# Designing a minibinder for a BlaI/MecI/CopY family transcriptional regulator from Lactobacillales

Target: MSAEESTKKAQDILSLYNILKEKVIPNLNSVSGIQFLDFIFSAPIFKAEQVSENLKISKRTTYTLLNKLIDKGYLSTDNAQRNKTYYCPQLLSIVQ

Starting binder: SEEERLKRLLRGYRLAIRYLNGLPEVMRMIPGGHRSPVYRRILRDIRRYRRAAREAEEAIREARQ

This is the structural model for those sequences.
Amino acid sequence: MSAEESTKKAQDILSLYNILKEKVIPNLNSVSGIQFLDFIFSAPIFKAEQVSENLKISKRTTYTLLNKLIDKGYLSTDNAQRNKTYYCPQLLSIVQ
Amino acid sequence: SEEERLKRLLRGYRLAIRYLNGLPEVMRMIPGGHRSPVYRRILRDIRRYRRAAREAEEAIREARQ
């Protein structure tokens, strides 16, 4: 990875974080929104239980947050019947 | 300003490092994952971002002299 590539990736990551913080998370109408954003940026691949445990929120609230971000295109999940895995495709794409 | 540009870069490098540090642990839980070229590339990228962050920190300190 060249110095120019690392500079651009750092700029893109910060831009994505700010877009989510300023334009997406507030529209979720959740007091846990900022904690959720910070969790996504620290846990590249995660399960719903990790979110509920780390944010100290119910599983119901967790699935509501996850589904809202999936509907907006910021999270993706697998096709598992249980223990689904979640990730942010845009963030993973930038860092690769 | 150059200092503000460097501060933004430093924040981005730190976000990248924080995010990438979560991936090696996940890869180690998969059989053979620590042998994967993807795992090794992630570790290399973390080292490169850490170096870039240190260089940005040094540049900021020198700009303040």

Every structure and outcome here is a computed prediction, not a laboratory measurement.

## The binder's two helices

Problem: Would A16Q be a step backward from the starting binder, our first template?

Solution: Yes, predicted binding worsens greatly. Ala16, in binder helix 1, only grazes target Ile13, and with glutamine no reliable complex emerges. A long polar side chain probably lacks room here.

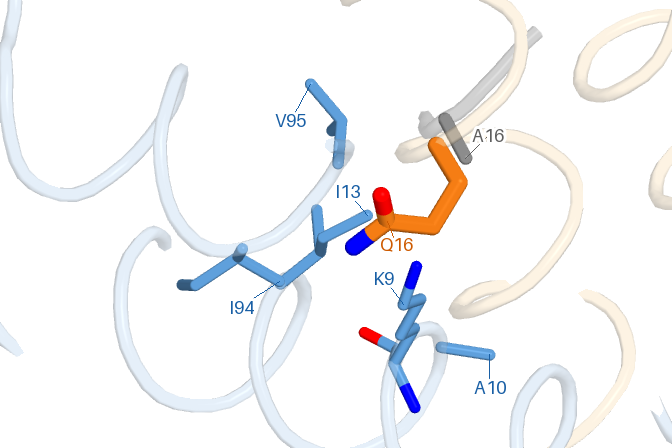
A16Q overlaid on the template's pose near target Ala10 and Ile13, with the old side chain gray, the new one orange and target residues blue. Dashes in these pictures mark polar contacts in a single prediction; the text goes by what most predictions agree on, which may be fewer bonds.

Problem: How does L15I alter the interaction?

Solution: The predicted interaction is diminished. Leu15 in helix 1 rests against target Ile13, Leu14 and Tyr17, whereas the isoleucine design has no dependable pose. Both side chains are hydrophobic, so branching nearer the backbone may spoil the fit.

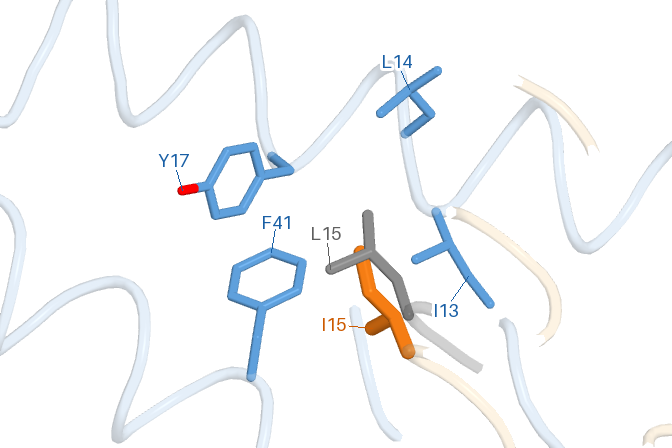
L15I with target Ile13, Leu14, Tyr17 and Phe41.

Problem: Does D45V compromise binding?

Solution: Yes, predicted binding is badly compromised. Asp45 in helix 2 brushes target Met1 and Val95, and valine leaves the placement uncertain. Such light contacts do not explain so large a loss.

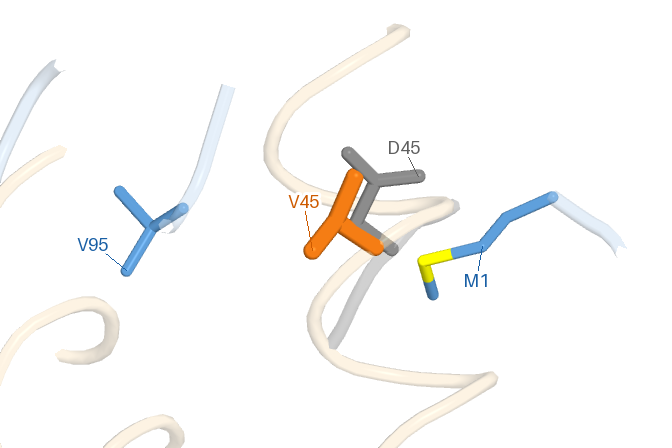
D45V overlaid on the template's pose, with target Met1 and Val95.

Problem: How would you rate G12P+R41L: helps, hurts, or neutral?

Solution: It hurts greatly in the prediction. Binder Gly12 skims target Ala10, Ile13 and Leu14, and binder Arg41 skims target Gln96. The new design finds no convincing pose. Proline may disrupt helix 1, though neither mutation is tested alone.

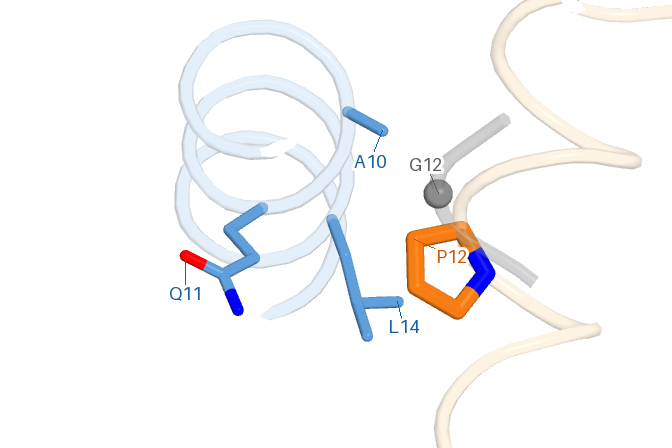
G12P with target Ala10, Gln11 and Leu14.

## The target's N-terminus and first helix

Problem: Which label fits R48Q: beneficial, detrimental, or neutral?

Solution: Highly beneficial, as modelled. Arg48 in helix 2 leans on target Met1. Glutamine keeps that contact and adds hydrogen bonds to the backbone of target Met1 and Ser2. A shorter, neutral amide appears to suit this exposed chain end. This design becomes the template.

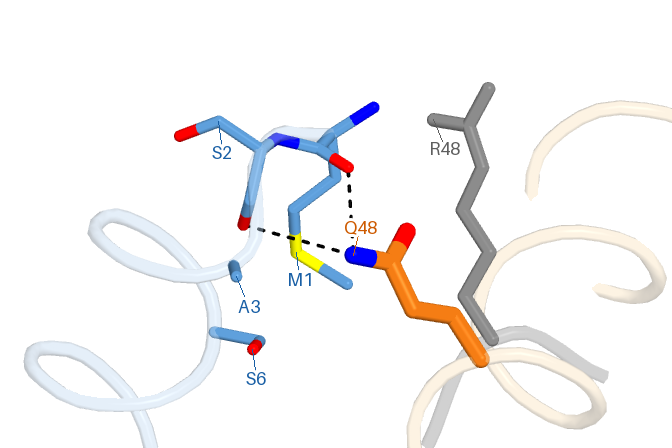
R48Q with target Met1, Ser2, Ala3 and Ser6.

Problem: Is the R8Y variant a stronger binder?

Solution: No, it is predicted to be much weaker. Arginine and tyrosine at this helix 1 position both lie against target Leu14, so the contacts leave the loss unexplained. Arginine's charge or flexibility may matter.

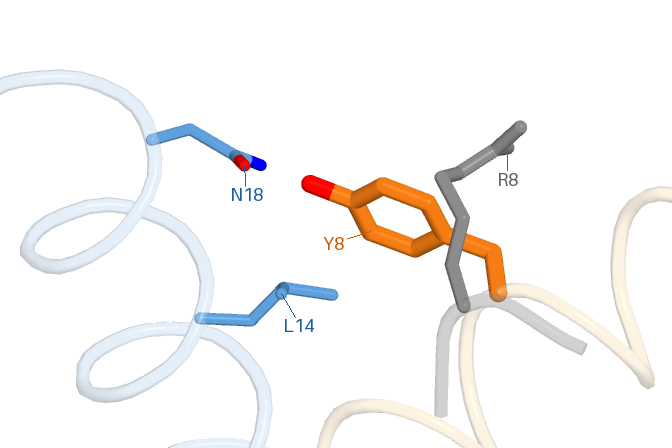
R8Y with target Leu14 and Asn18.

Problem: Would A52Q be a step backward?

Solution: No, it is a predicted step forward. Ala52 in helix 2 makes no lasting contact, but glutamine reaches target Ala3 and hydrogen-bonds to target Ser6. That reach seems to outweigh the loss of binder Gln48's two bonds to the target backbone. The template adopts A52Q.

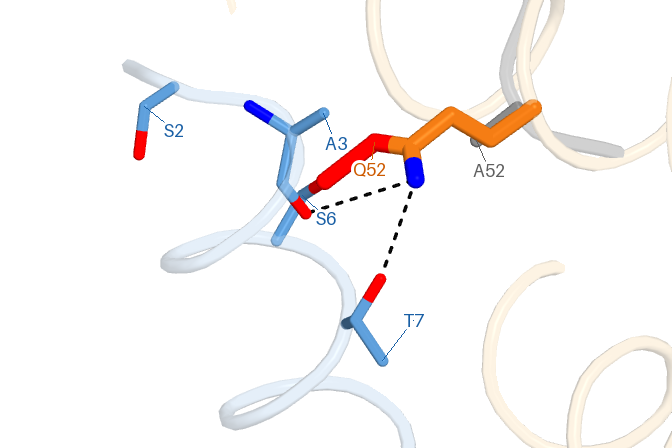
A52Q with target Ser2, Ala3, Ser6 and Thr7.

Problem: How does G12A+R18G alter the interaction?

Solution: The modelled interaction is enhanced. In helix 1, Ala12 settles against target Ala10 and Leu14, which glycine only skimmed. Arg18 lay against target Ser42, while Gly18 just brushes it and Phe41.

Elsewhere, binder Ala16 meets target Ala10, and binder Gln48 and Tyr49 bond to the backbone of target Met1 and Ser6, respectively. Gln48 loses its packing with Met1, as does binder Gln52 with target Ala3. Alanine may fill a small gap and steady the helix, but credit belongs to the pair, and both enter the template.

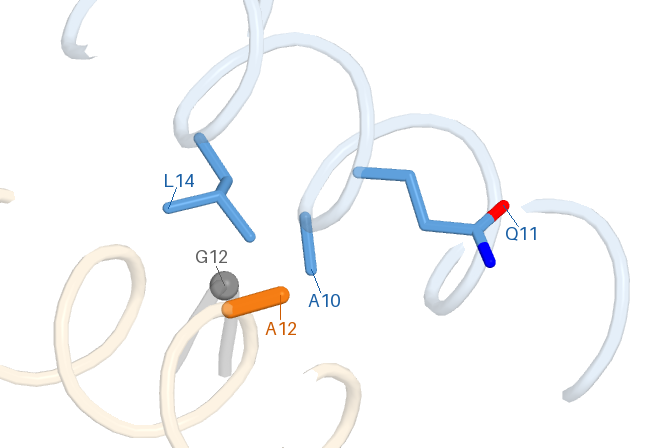
G12A with target Ala10, Gln11 and Leu14.

Problem: Does Y49T compromise binding?

Solution: Yes, severely, according to the prediction. Tyr49 in helix 2 covers target Met1, Ser6 and Ala10 and bonds to the Ser6 backbone. Threonine yields no reliable complex, perhaps because it is too short to cover this surface.

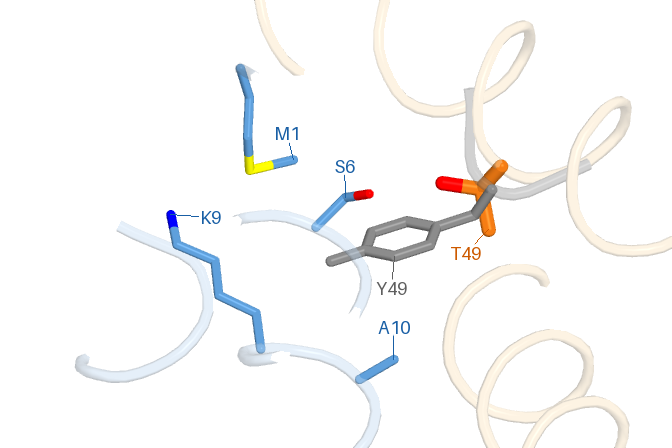
Y49T overlaid on the template's pose, with target Met1, Ser6, Lys9 and Ala10.

## Along binder helix 1

Problem: Does A16F+L20F+L23I help, hurt, or make no difference?

Solution: It hurts predicted binding greatly. Binder Ala16, Leu20 and Leu23 touch target Ala10, Val95 and Pro44, respectively, and the new design has no dependable pose. Crowding at position 16 would agree with A16Q, but any of the three could contribute.

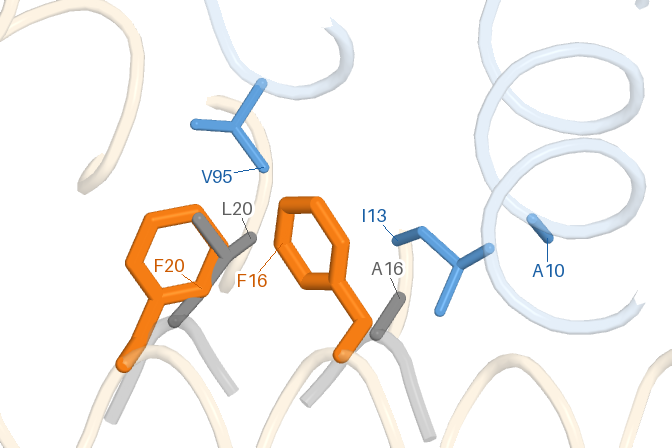
A16F and L20F with target Ala10, Ile13 and Val95.

Problem: Is Y13H+R28A beneficial, detrimental, or neutral?

Solution: Detrimental, as computed. Binder Tyr13 hydrogen-bonds to target Thr7 and lies against Thr7 and Ala10, whereas histidine keeps only Ala10. Position 28 has no lasting contact either way. Binder Gln48 gains a bond to the target Ser2 backbone, and binder Leu9 loses target Gln11. Histidine's shorter reach is a plausible cause, though not isolated.

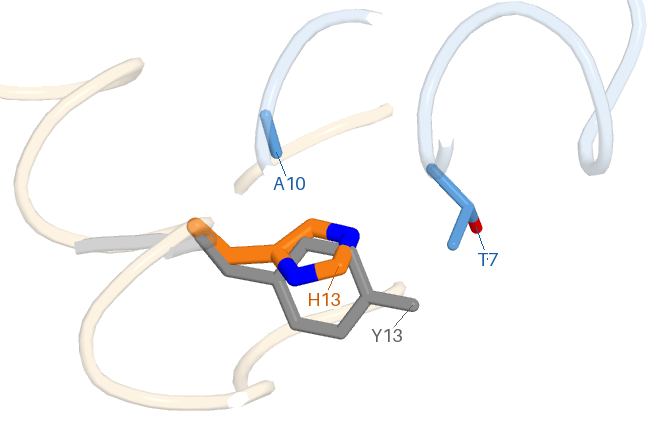
Y13H with target Thr7 and Ala10.

Problem: Is the R11K variant a stronger binder?

Solution: No, it is expected to bind about as well. Binder Arg11 grazes target Leu14, Tyr17 and Asn18, while lysine sits more firmly on Leu14. Either long, positive side chain seems adequate, and the template keeps arginine.

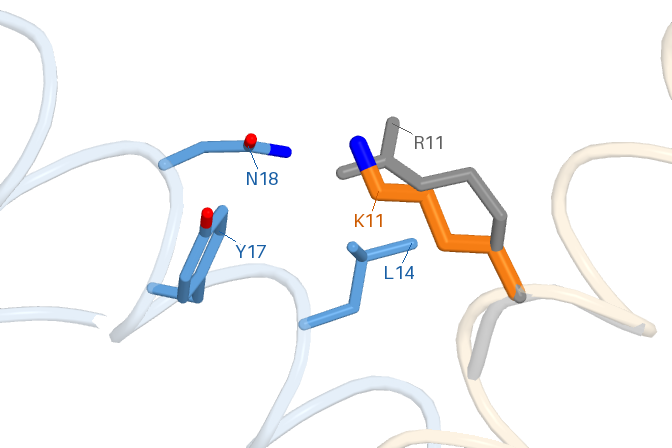
R11K with target Leu14, Tyr17 and Asn18.

Problem: Would L20K be a step backward?

Solution: Yes, predicted binding worsens sharply. Binder Leu20 rests on target Val95, and lysine trades that contact for a hydrogen bond to the target Ser42 backbone. The bond apparently cannot offset lost packing and a charge near a hydrophobic patch.

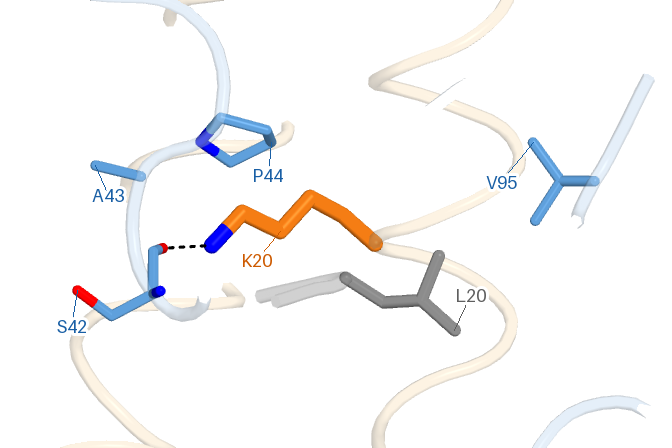
L20K with target Ser42, Ala43, Pro44 and Val95.

Problem: How does L20H+M29A+V38A alter the interaction?

Solution: The predicted interaction is enhanced. Binder His20 keeps leucine's contact with target Val95, perhaps because its ring, unlike lysine, is mostly uncharged. Positions 29 and 38 (the latter in helix 2) have no lasting target contact before or after, and binder Tyr49 loses target Ala10. The contacts do not account for the gain. All three mutations join the template.

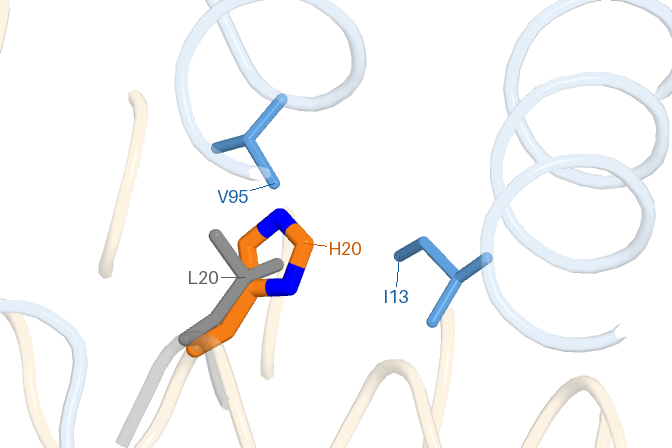
L20H with target Ile13 and Val95.

## Around target Met1, Thr7 and Ala10

Problem: Does R11K+Y49L compromise binding?

Solution: No, predicted binding is intact and about the same. Binder Lys11 again firms up arginine's light contact with target Leu14. Binder Leu49 still touches target Ser6 but lacks tyrosine's backbone bond and Met1 contact. Binder Gln52 regains target Ala3, Leu9 loses target Gln11, and Gln48 loses its bonds to target Met1 and Ser6. Given Y49T, hydrophobic bulk at position 49 may matter more than the hydrogen bond. The template is unchanged.

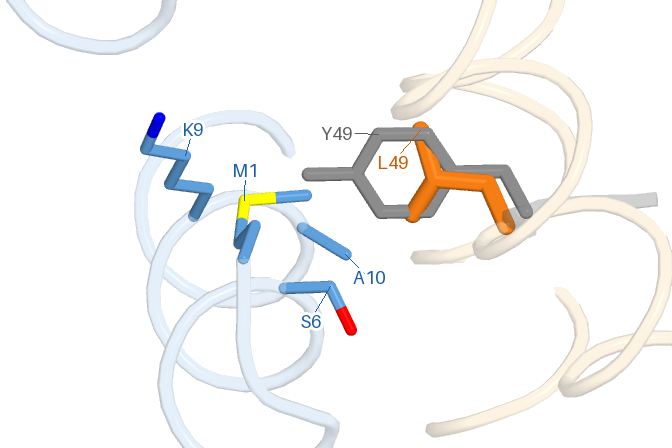
Y49L with target Met1, Ser6, Lys9 and Ala10.

Problem: How would you rate Y13V+A16V: helps, hurts, or neutral?

Solution: It hurts greatly, as modelled. Binder Tyr13 bonds to target Thr7, and both it and binder Ala16 touch target Ala10. With two valines, no trustworthy pose emerges. Lost reach at 13 or crowding at 16 could be responsible.

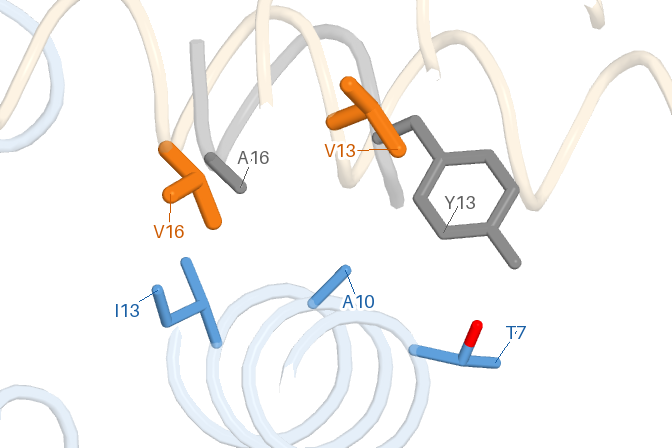
Y13V and A16V with target Thr7, Ala10 and Ile13.

Problem: Which label fits D45W: beneficial, detrimental, or neutral?

Solution: Strongly detrimental in the prediction. Binder Asp45 now lies against target Met1, and tryptophan leaves the complex unresolved. Since the much smaller valine also fares badly, losing aspartate's charge or polarity may matter more than size.

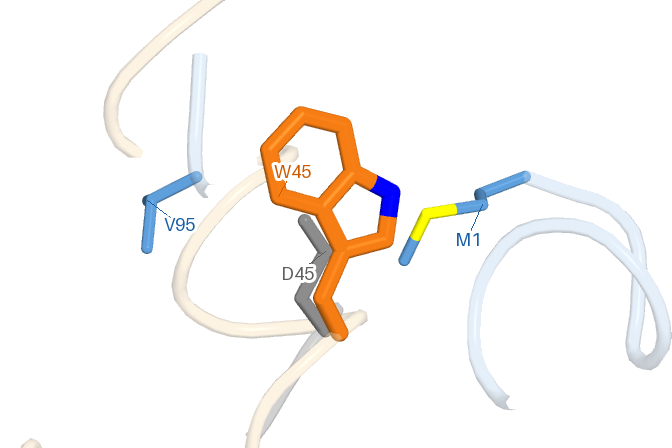
D45W overlaid on the template's pose, with target Met1 and Val95.

## What the target wants from a binder

The best design carries G12A+R18G+L20H+M29A+V38A+R48Q+A52Q. It is predicted to bind far better than the starting binder, with a confidently modelled interface.

Final binder: SEEERLKRLLRAYRLAIGYHNGLPEVMRAIPGGHRSPAYRRILRDIRQYRRQAREAEEAIREARQ

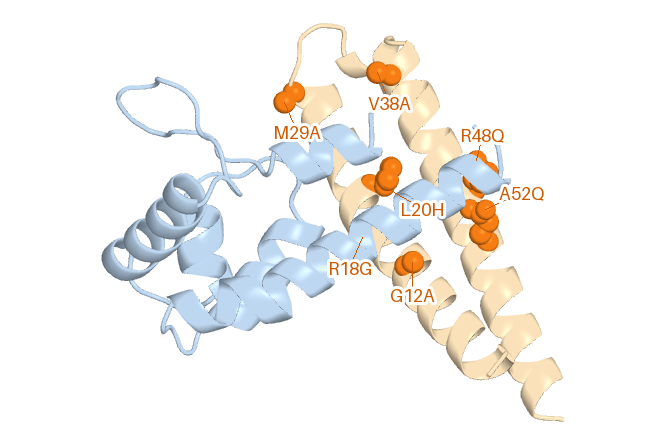
The final complex, with the target pale blue, the binder pale orange and side chains that differ from the start as orange spheres.

At the target's N-terminus, the predictions favor neutral hydrogen-bonding side chains on helix 2. Binder Gln48 bonds to target Ser6 and the Met1 backbone, and Gln52 to target Ser6, Thr7 and the Ala3 backbone. Position 49 appears to need bulk, from tyrosine or leucine, and position 45 does best as aspartate.

Against the target's first helix, they favor small alanines at binder positions 12 and 16, tyrosine at 13 to reach target Thr7, leucine at 15, arginine at 8, and arginine or lysine at 11.

Farther along, binder Tyr19 covers target Phe41, Pro44, Leu91 and Val95, and Val26 meets target Ile45, although neither is varied. Binder Leu23 rests on target Pro44, and position 20 accommodates leucine or histidine against target Val95.

The predictions argue against tyrosine at 8, isoleucine at 15, lysine at 20, valine or tryptophan at 45, threonine at 49 and larger residues at 16. Proline at 12 and shorter residues at 13 also look unfavorable, though they are seen only alongside other mutations.